The starting design is a 90-residue minibinder that lays two helices against a tail assembly chaperone from Herbiconiux. Every structure and binding outcome described here is computed, not measured.

Target sequence: MTSPIDDFDAILDAAESAERAPVELEVALGDQVVTFEFIPMDGLEYSDLVATHPPRPTAQTDAGVGFNSHAAVRDLPVKYIRRVVDGERREITQEQWDRAFSRFLGRDVELAATCLWGVNFYTPNARVQQLKKA

Starting binder sequence: QHEEHDEDEDKSDAKELYEALKQAFQGAIDALEDLIRSLEREEEESEKNGDDSGKSRKKLIEFLYDMLEFMKETHEDRLEEIEKAIEEQQ

Here is the predicted structure of the unmutated complex.
């Protein structure tokens, strides 16, 4: 009895139903703690976001990650970010994100940019390495 | 008037690029370490005050530590590739 052959449609079906693992970030906005959830982007949209935010010449971190992640996270499409309120996920509008981001302090921007890079580049690369070891 | 490009200038340019990339990689690692330390100080302050609301912060710290290890491994691999490329020019 030969082993089952490769079934690419079954692999694709499983991938399409898989939940994308997000990361949460708490930000102080005024006197409230707001939790944002960053969702992994569709790959072409992430690629386009990266391409439209080239690294700043004087920013050492930009050279390391390959783009201006601080400006990129400011411009993040809101379908990839949610609020978390008492365990429930709530959609936000682009206007709300723009307003919230305008109040972020330097550390908040650094953390948000790190979350963007983490869920879109680090997590997929770590996943490939993990699967190869299995 | 003409300029001639010699082999020693190409080797010097490659070494200068190598050092710049090395510093950029290390700079990104250092920045992430600073960010993690900042979050850890907040976690310690919350625990000292008996504040139990930092569950998201704890999960983020764990995620960032995993990212840090990934960056360190990537840094080593990139440096090895660049060193090989420079040696092949010699």
């Amino acid at each position: 009895m030969t082993s089952p052959i490769d079934d690419f449609d079954a692999i694709l079906d499983a991938a399409e139903s898989a939940e994308r693992a997000p990361v949460e970030l708490e930000v102080a906005l005024g006197d409230q703690v707001v939790t944002f959830e960053f969702i992994p982007m569709d790959g072409l949209e992430y690629s386009d976001l990266v391409a439209t935010h080239p690294p700043r010449p004087t920013a050492q971190t930009d050279a390391g990650v390959g783009f201006n992640s601080h400006a990129a996270v400011r411009d993040l499409p809101v379908k990839y970010i949610r609020r978390v309120v008492d365990g429930e996920r709530r959609e936000i509008t682009q206007e709300q994100w723009d307003r919230a981001f305008s109040r972020f302090l330097g550390r908040d921007v650094e953390l948000a940019a790190t979350c963007l890079w983490g869920v879109n580049f680090y997590t997929p690369n770590a996943r490939v390495q993990q699967l190869k070891k299995a | 008037q003409h300029e001639e490009h010699d082999e020693d200038e190409d080797k010097s340019d490659a070494k200068e690029l190598y050092e710049a990339l090395k510093q950029a990689f290390q700079g990104a690692i250092d920045a992430l370490e600073d960010l993690i330390r900042s979050l850890e100080r907040e976690e310690e302050e919350s625990e000292k005050n008996g504040d139990d609301s930092g569950k998201s912060r704890k999960k983020l710290i764990e995620f960032l530590y995993d990212m840090l290890e990934f960056m360190k491994e990537t840094h080593e691999d990139r440096l090895e590739e660049i060193e090989k490329a420079i040696e092949e020019q010699q």

On binder helix 1, Q23 and A24 meet target Q60 and A63, L35 and L39 cover target L111, and S38 and E42 engage target R107. On helix 2, F63, D66, M67, F70 and M71 line a largely aromatic target surface around W117, G118, F121 and Y122, while binder S56 reaches E24 and E26 on a target strand.

## Round 1: Q23S+L64Q

With Q23S+L64Q, predicted binding is much weaker. Binder Q23 originally hydrogen-bonds to the backbone of target Q60, and L64 grazes target L111 and T114. The variant cannot be placed reliably, so either the shorter serine or the new polarity at 64 could be responsible.

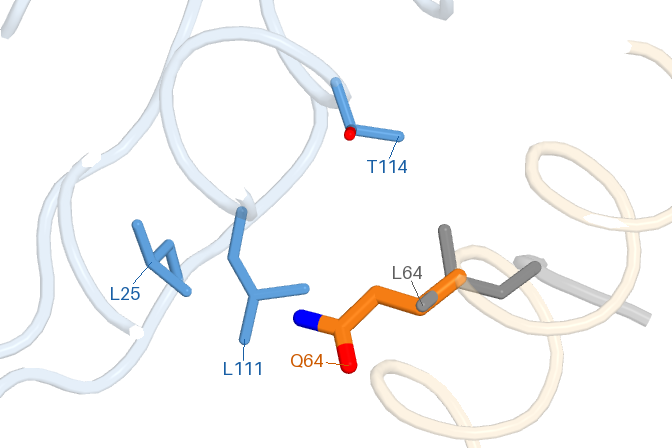
Binder L64Q beside target L25, L111 and T114, with the old side chain gray, the new one orange and target residues blue. Each close-up shows one of several predicted models, with close polar atoms joined by dashes; a bond that most other predictions lack is treated as absent in the text.

## Round 2: G27P+L35F

G27P+L35F is predicted to be very harmful. In the starting design, G27 lies near target Q60 and L35 rests against target E110 and L111, but the variant has no dependable binding mode. Proline may distort helix 1, or phenylalanine may be too bulky.

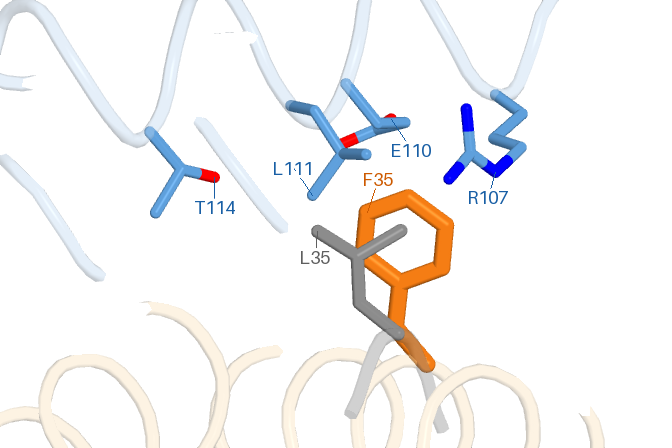
Binder L35F with target R107, E110, L111 and T114.

## Round 3: R57M+F63M

Predicted affinity decreases sharply with R57M+F63M. Beforehand, binder R57 skims target E26, and F63 sits against target V23, G118 and Y122. No convincing complex forms afterward, perhaps because a flexible methionine cannot replace a flat ring lying over glycine, though the lost charge may also matter.

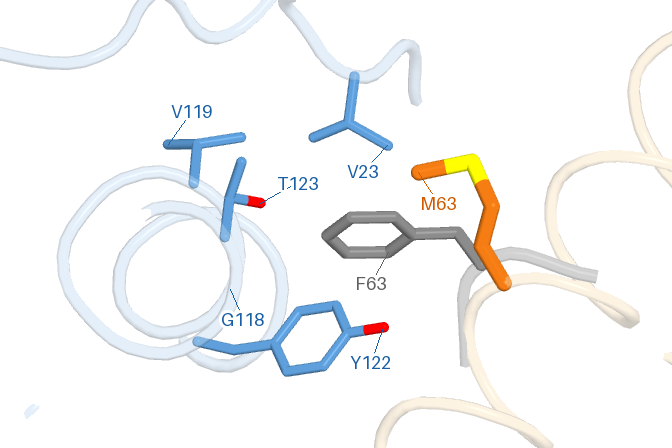
Binder F63M, overlaid on the earlier design's pose, with target V23, G118, V119, Y122 and T123.

## Round 4: A31R+M67A

A31R+M67A improves predicted binding and becomes the running best. Where A31 hardly reached target T61, arginine lies against it and forms a salt bridge with target E110. Alanine at 67 keeps target W117 and Y122 but gives up T114 and G118. Binder H75 gains packing and a backbone hydrogen bond at target G64, while A24 slips off target A63. The salt bridge is a plausible cause, but neither substitution is tested alone.

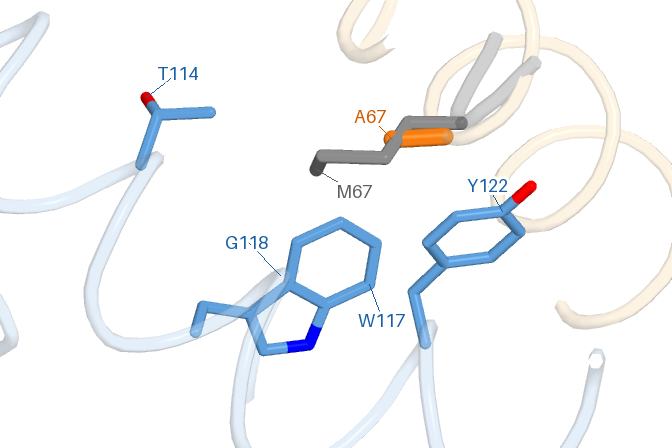
Binder M67A with target T114, W117, G118 and Y122.

## Round 5: F70W+M71V

Predicted binding is essentially unchanged by F70W+M71V, and the pair is not kept. Tryptophan retains target F121, Y122 and N125 but loses W117, which binder V71 still touches. A new salt bridge from binder R57 to target E26 may offset the hydrogen bonds lost by binder S38 and H75.

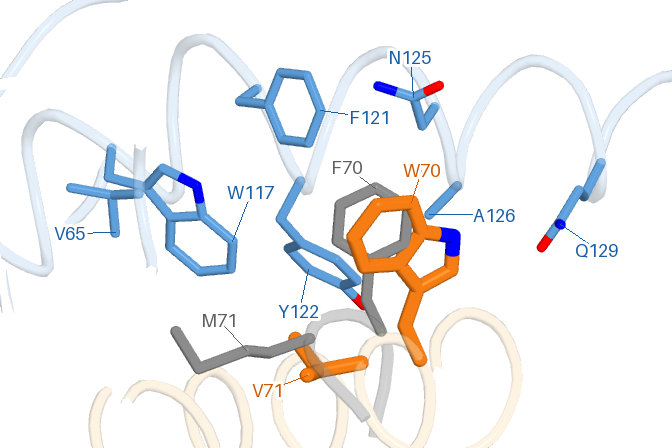
Binder F70W+M71V with target residues including W117, F121, Y122 and N125.

## Round 6: Q23M+L64Y

Q23M+L64Y is a poorer predicted binder than the running best. Position 23 stays marginal to target Q60. Tyrosine turns leucine's light touch into packing against target L111, T114 and C115, with a hydrogen bond to the L111 backbone. At target G64, binder A28 gains packing and H75 loses it. These contacts do not explain the decline.

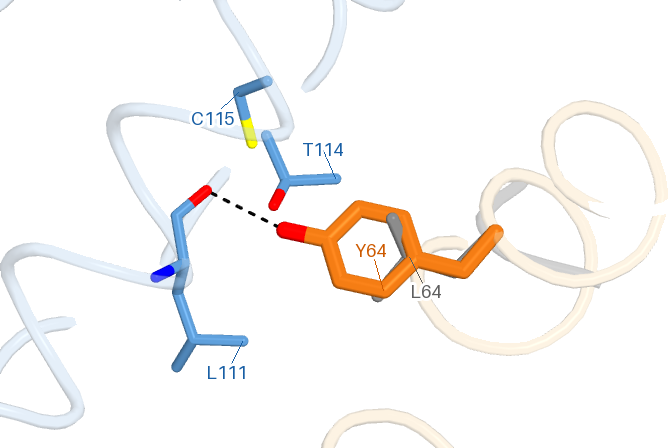
Binder L64Y with target L111, T114 and C115.

## Round 7: S53H+R78L

S53H+R78L is predicted to be helpful, and both substitutions carry forward. Binder loop position 53 loses a faint contact with target E26, and position 78 on helix 2 has no consistent target contact before or after. The interface offers no explanation, though an effect on the binder's own fold is possible.

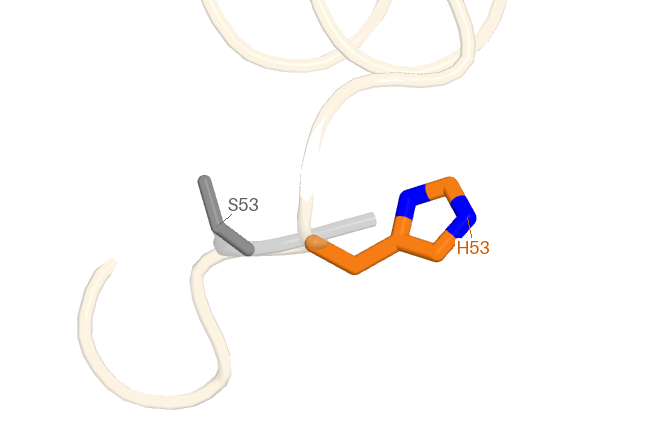
Binder S53H, with no target residue near enough to draw.

## Round 8: L35E+F70L

L35E+F70L greatly reduces predicted binding. In the running best, L35 nestles against target R107, E110 and L111, and F70 against target W117, F121, Y122 and N125. The variant's placement is uncertain. Glutamate may be repelled by target E110, and leucine may cover the aromatic patch poorly.

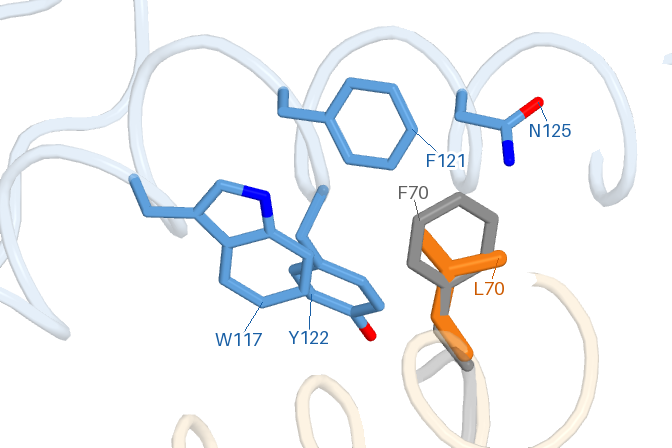
Binder F70L with target W117, F121, Y122 and N125.

## Round 9: S38W+D66Y

S38W+D66Y gives a far poorer predicted binder. Tryptophan still leans on target R107, but serine's hydrogen bond to it disappears, as does the salt bridge from binder E42. Position 66 touches target Y122 either way, so disrupted polar pairing around R107 seems the likelier cause.

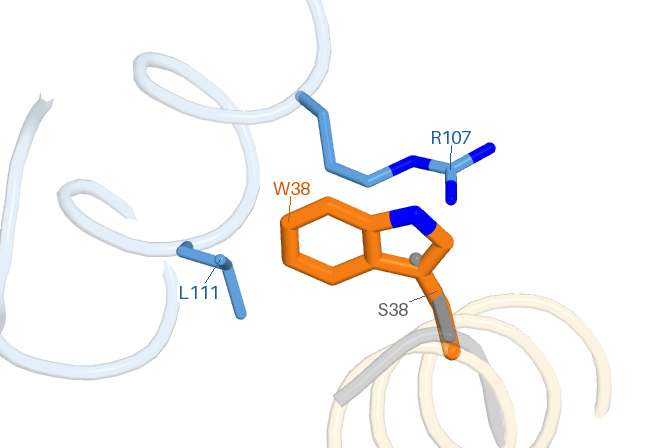
Binder S38W with target R107 and L111.

## Round 10: A24E+H75Y

Predicted affinity decreases with A24E+H75Y. Glutamate meets target A63 more fully than alanine, while tyrosine keeps the backbone hydrogen bond to target G64 without histidine's packing. Binder F70 also leaves target W117. These losses may outweigh new contacts made by binder A28, L32 and F63.

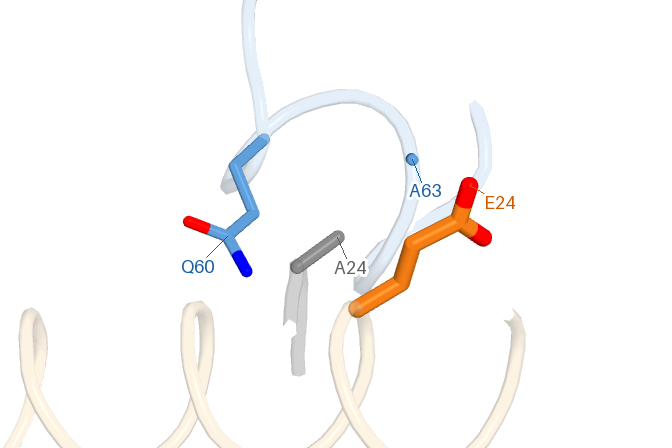
Binder A24E with target Q60 and A63.

## Round 11: F25M+L60V

F25M+L60V makes predicted binding much weaker. Both positions only brush the target, with 25 losing target G64 and 60 losing target L25, while binder L32 gains target T114. Such small shifts hardly account for the result, and the original side chains may instead support the binder's own packing.

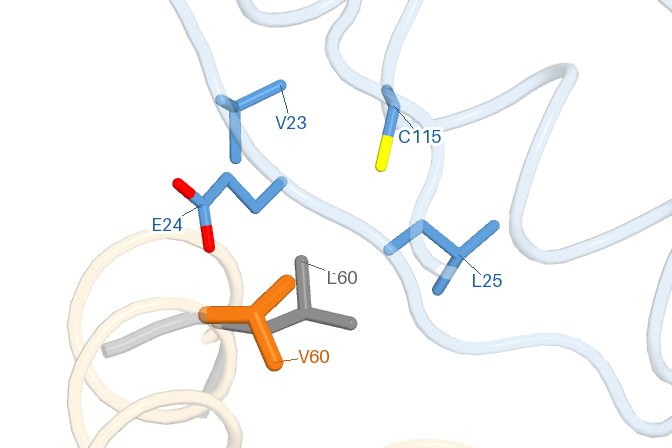
Binder L60V with target V23, E24, L25 and C115.

## Round 12: A24N+F63Y

Predicted affinity increases with A24N+F63Y, which becomes the running best. Asparagine settles against target Q60 and A63, which alanine only grazed. Tyrosine preserves the ring's contacts with target V23, G118 and Y122, adding hydrogen bonds to target T123 and the backbone of G118 and V119. Binder R57 gains a salt bridge with target E26, and D66 leaves target Y122. Adding a hydroxyl while keeping the ring probably helps, although N24 may share the credit.

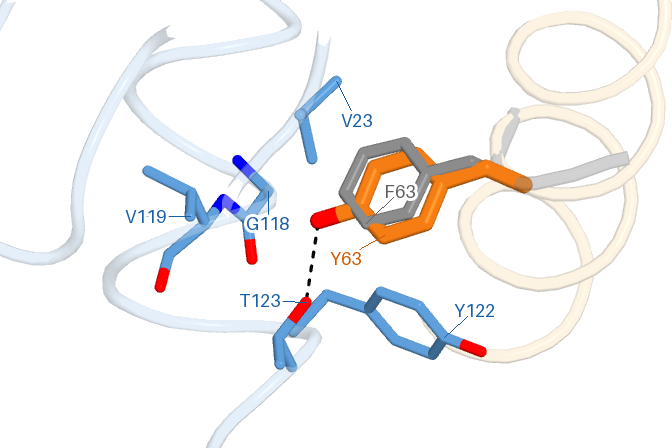
Binder F63Y with target V23, G118, V119, Y122 and T123.

## Round 13: G27A+F70W

G27A+F70W is predicted to be harmless but does not replace the running best. Alanine makes firmer contact with target Q60, and tryptophan extends phenylalanine's footprint to target A126. The gains may be cancelled elsewhere, as binder N24 and F25 lose packing on target Q60 and A63, and binder H75 loses its hydrogen bond.

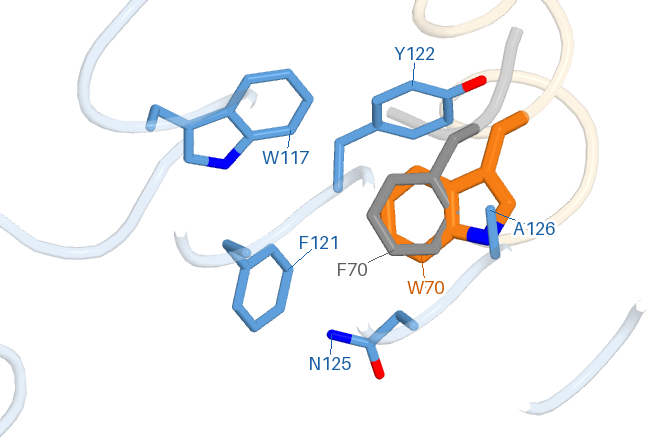
Binder F70W with target W117, F121, Y122, N125 and A126.

## Round 14: A28F+S56R

Predicted binding is reduced by A28F+S56R. Previously peripheral, position 28 now reaches target V65 and W117. Arginine replaces serine's hydrogen bond to target E24 with a salt bridge and adds target T35. However, binder N24, F25 and R31 lose packing on target Q60, A63 and T61, respectively, suggesting that the new ring displaces helix 1.

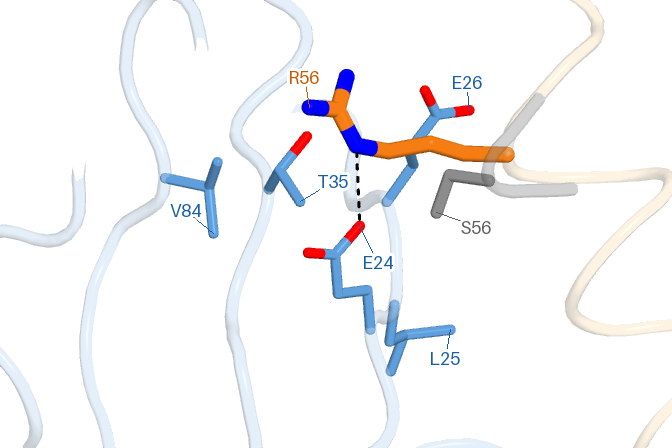
Binder S56R with target E24, L25, E26, T35 and V84.

## Round 15: S56R+L64F

S56R+L64F leaves predicted affinity about the same and is not adopted. Arginine forms salt bridges with target E24 and E26, but binder R57 loses its own to E26. Phenylalanine presses against target L111, T114 and C115, where leucine made little contact. Together the larger side chains appear tolerated, without net benefit.

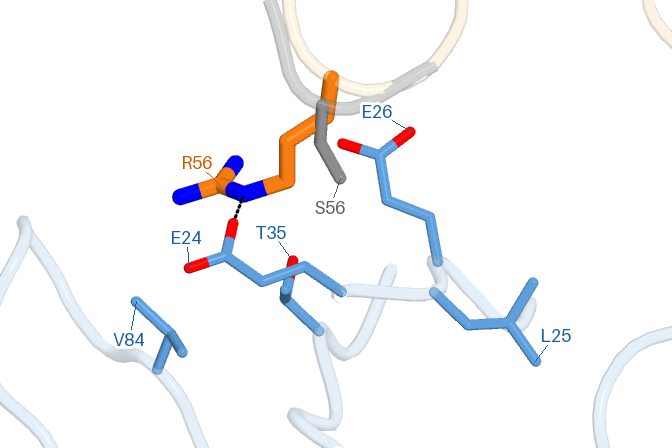
Binder S56R beside target E24, L25, E26, T35 and V84.

## Round 16: G27A+A28F

G27A+A28F is predicted to be harmful. Both positions go from glancing contact to packing, alanine on target Q60 and phenylalanine on target G64, V65 and W117. Binder N24 and F25 again lose contacts, and F70 loses target W117. A28F is the likelier culprit, since its partners here and in round 14 each also appear in a neutral pair.

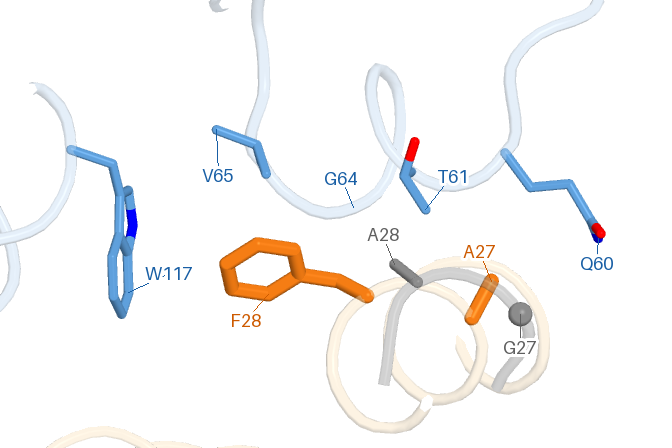
Binder G27A+A28F with target Q60, T61, G64, V65 and W117.

## Round 17: G27V+F70H

With G27V+F70H, predicted affinity decreases steeply. Valine contacts target Q60 more than glycine does, and histidine keeps phenylalanine's neighbors while adding a hydrogen bond to target N125. The contacts leave the drop unexplained. Valine's low helix propensity or a more polar ring in the aromatic patch could contribute.

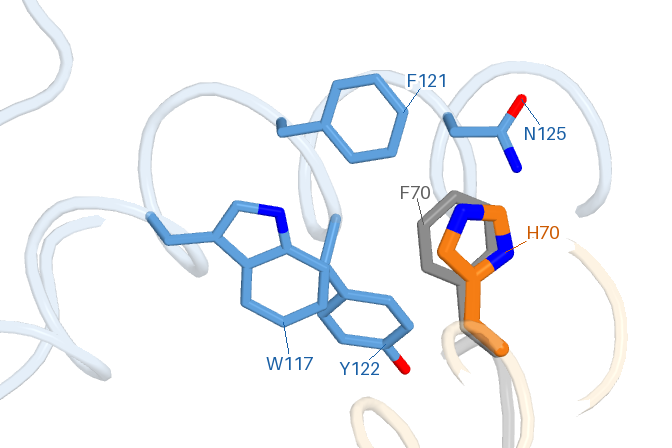
Binder F70H with target W117, F121, Y122 and N125.

## Round 18: E42M+S56D

E42M+S56D is a much poorer predicted binder, with no reliable docked arrangement. Methionine cannot form E42's salt bridge with target R107. Aspartate puts a negative charge where serine hydrogen-bonded to target E24 and touched E26, so repulsion may contribute as well.

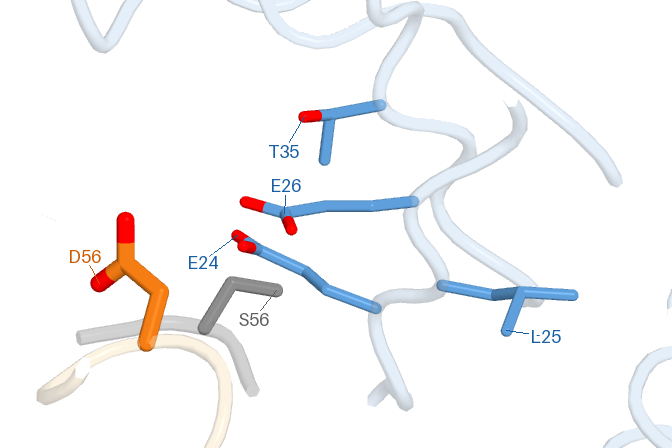
Binder S56D, overlaid on the earlier design's pose, with target E24, L25, E26 and T35.

## The final design

The best design overall comes from round 12 and carries A24N+A31R+S53H+F63Y+M67A+R78L. Its predicted binding is far stronger than the starting design's, and its interface is modelled with confidence.

Final binder sequence: QHEEHDEDEDKSDAKELYEALKQNFQGAIDRLEDLIRSLEREEEESEKNGDDHGKSRKKLIEYLYDALEFMKETHEDLLEEIEKAIEEQQ

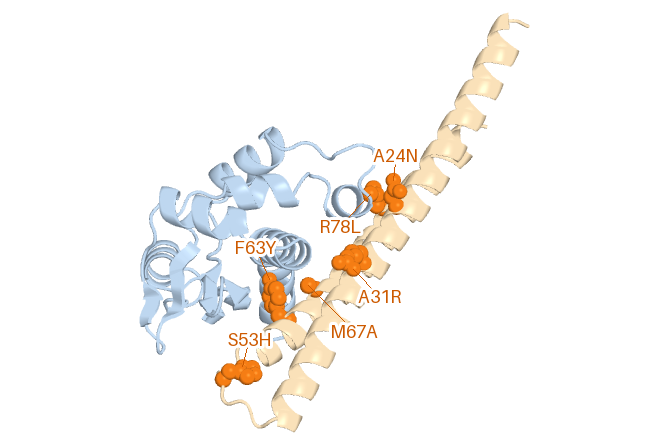
The final complex, with the target pale blue, the binder pale orange and side chains that differ from the start as orange spheres.

## What this target wants

The predictions favor aromatic rings on binder helix 2: tyrosine at 63, lying over target G118 with hydrogen bonds nearby, and phenylalanine at 70 among target W117, F121 and Y122, with tryptophan tolerated. Alanine suffices at 67, a nonpolar residue at 71 covers target W117, and histidine at 75 meets target G64. Serine at 56 and arginine at 57 suit the acidic target strand.

On helix 1, they favor asparagine at 24 and phenylalanine at 25 against target A63, arginine at 31 opposite target E110, and leucines at 35 and 39 over target L111. Serine at 38 and glutamate at 42 supply polar partners for target R107.

Because substitutions come in pairs, individual warnings are inferences. The predictions argue against acids at binder 35 or 56, bulky rings at 28 or 38, proline or valine at 27, methionine at 63, and leucine or histidine at 70. Extra contacts alone often fail to improve predicted binding, particularly when they displace existing ones.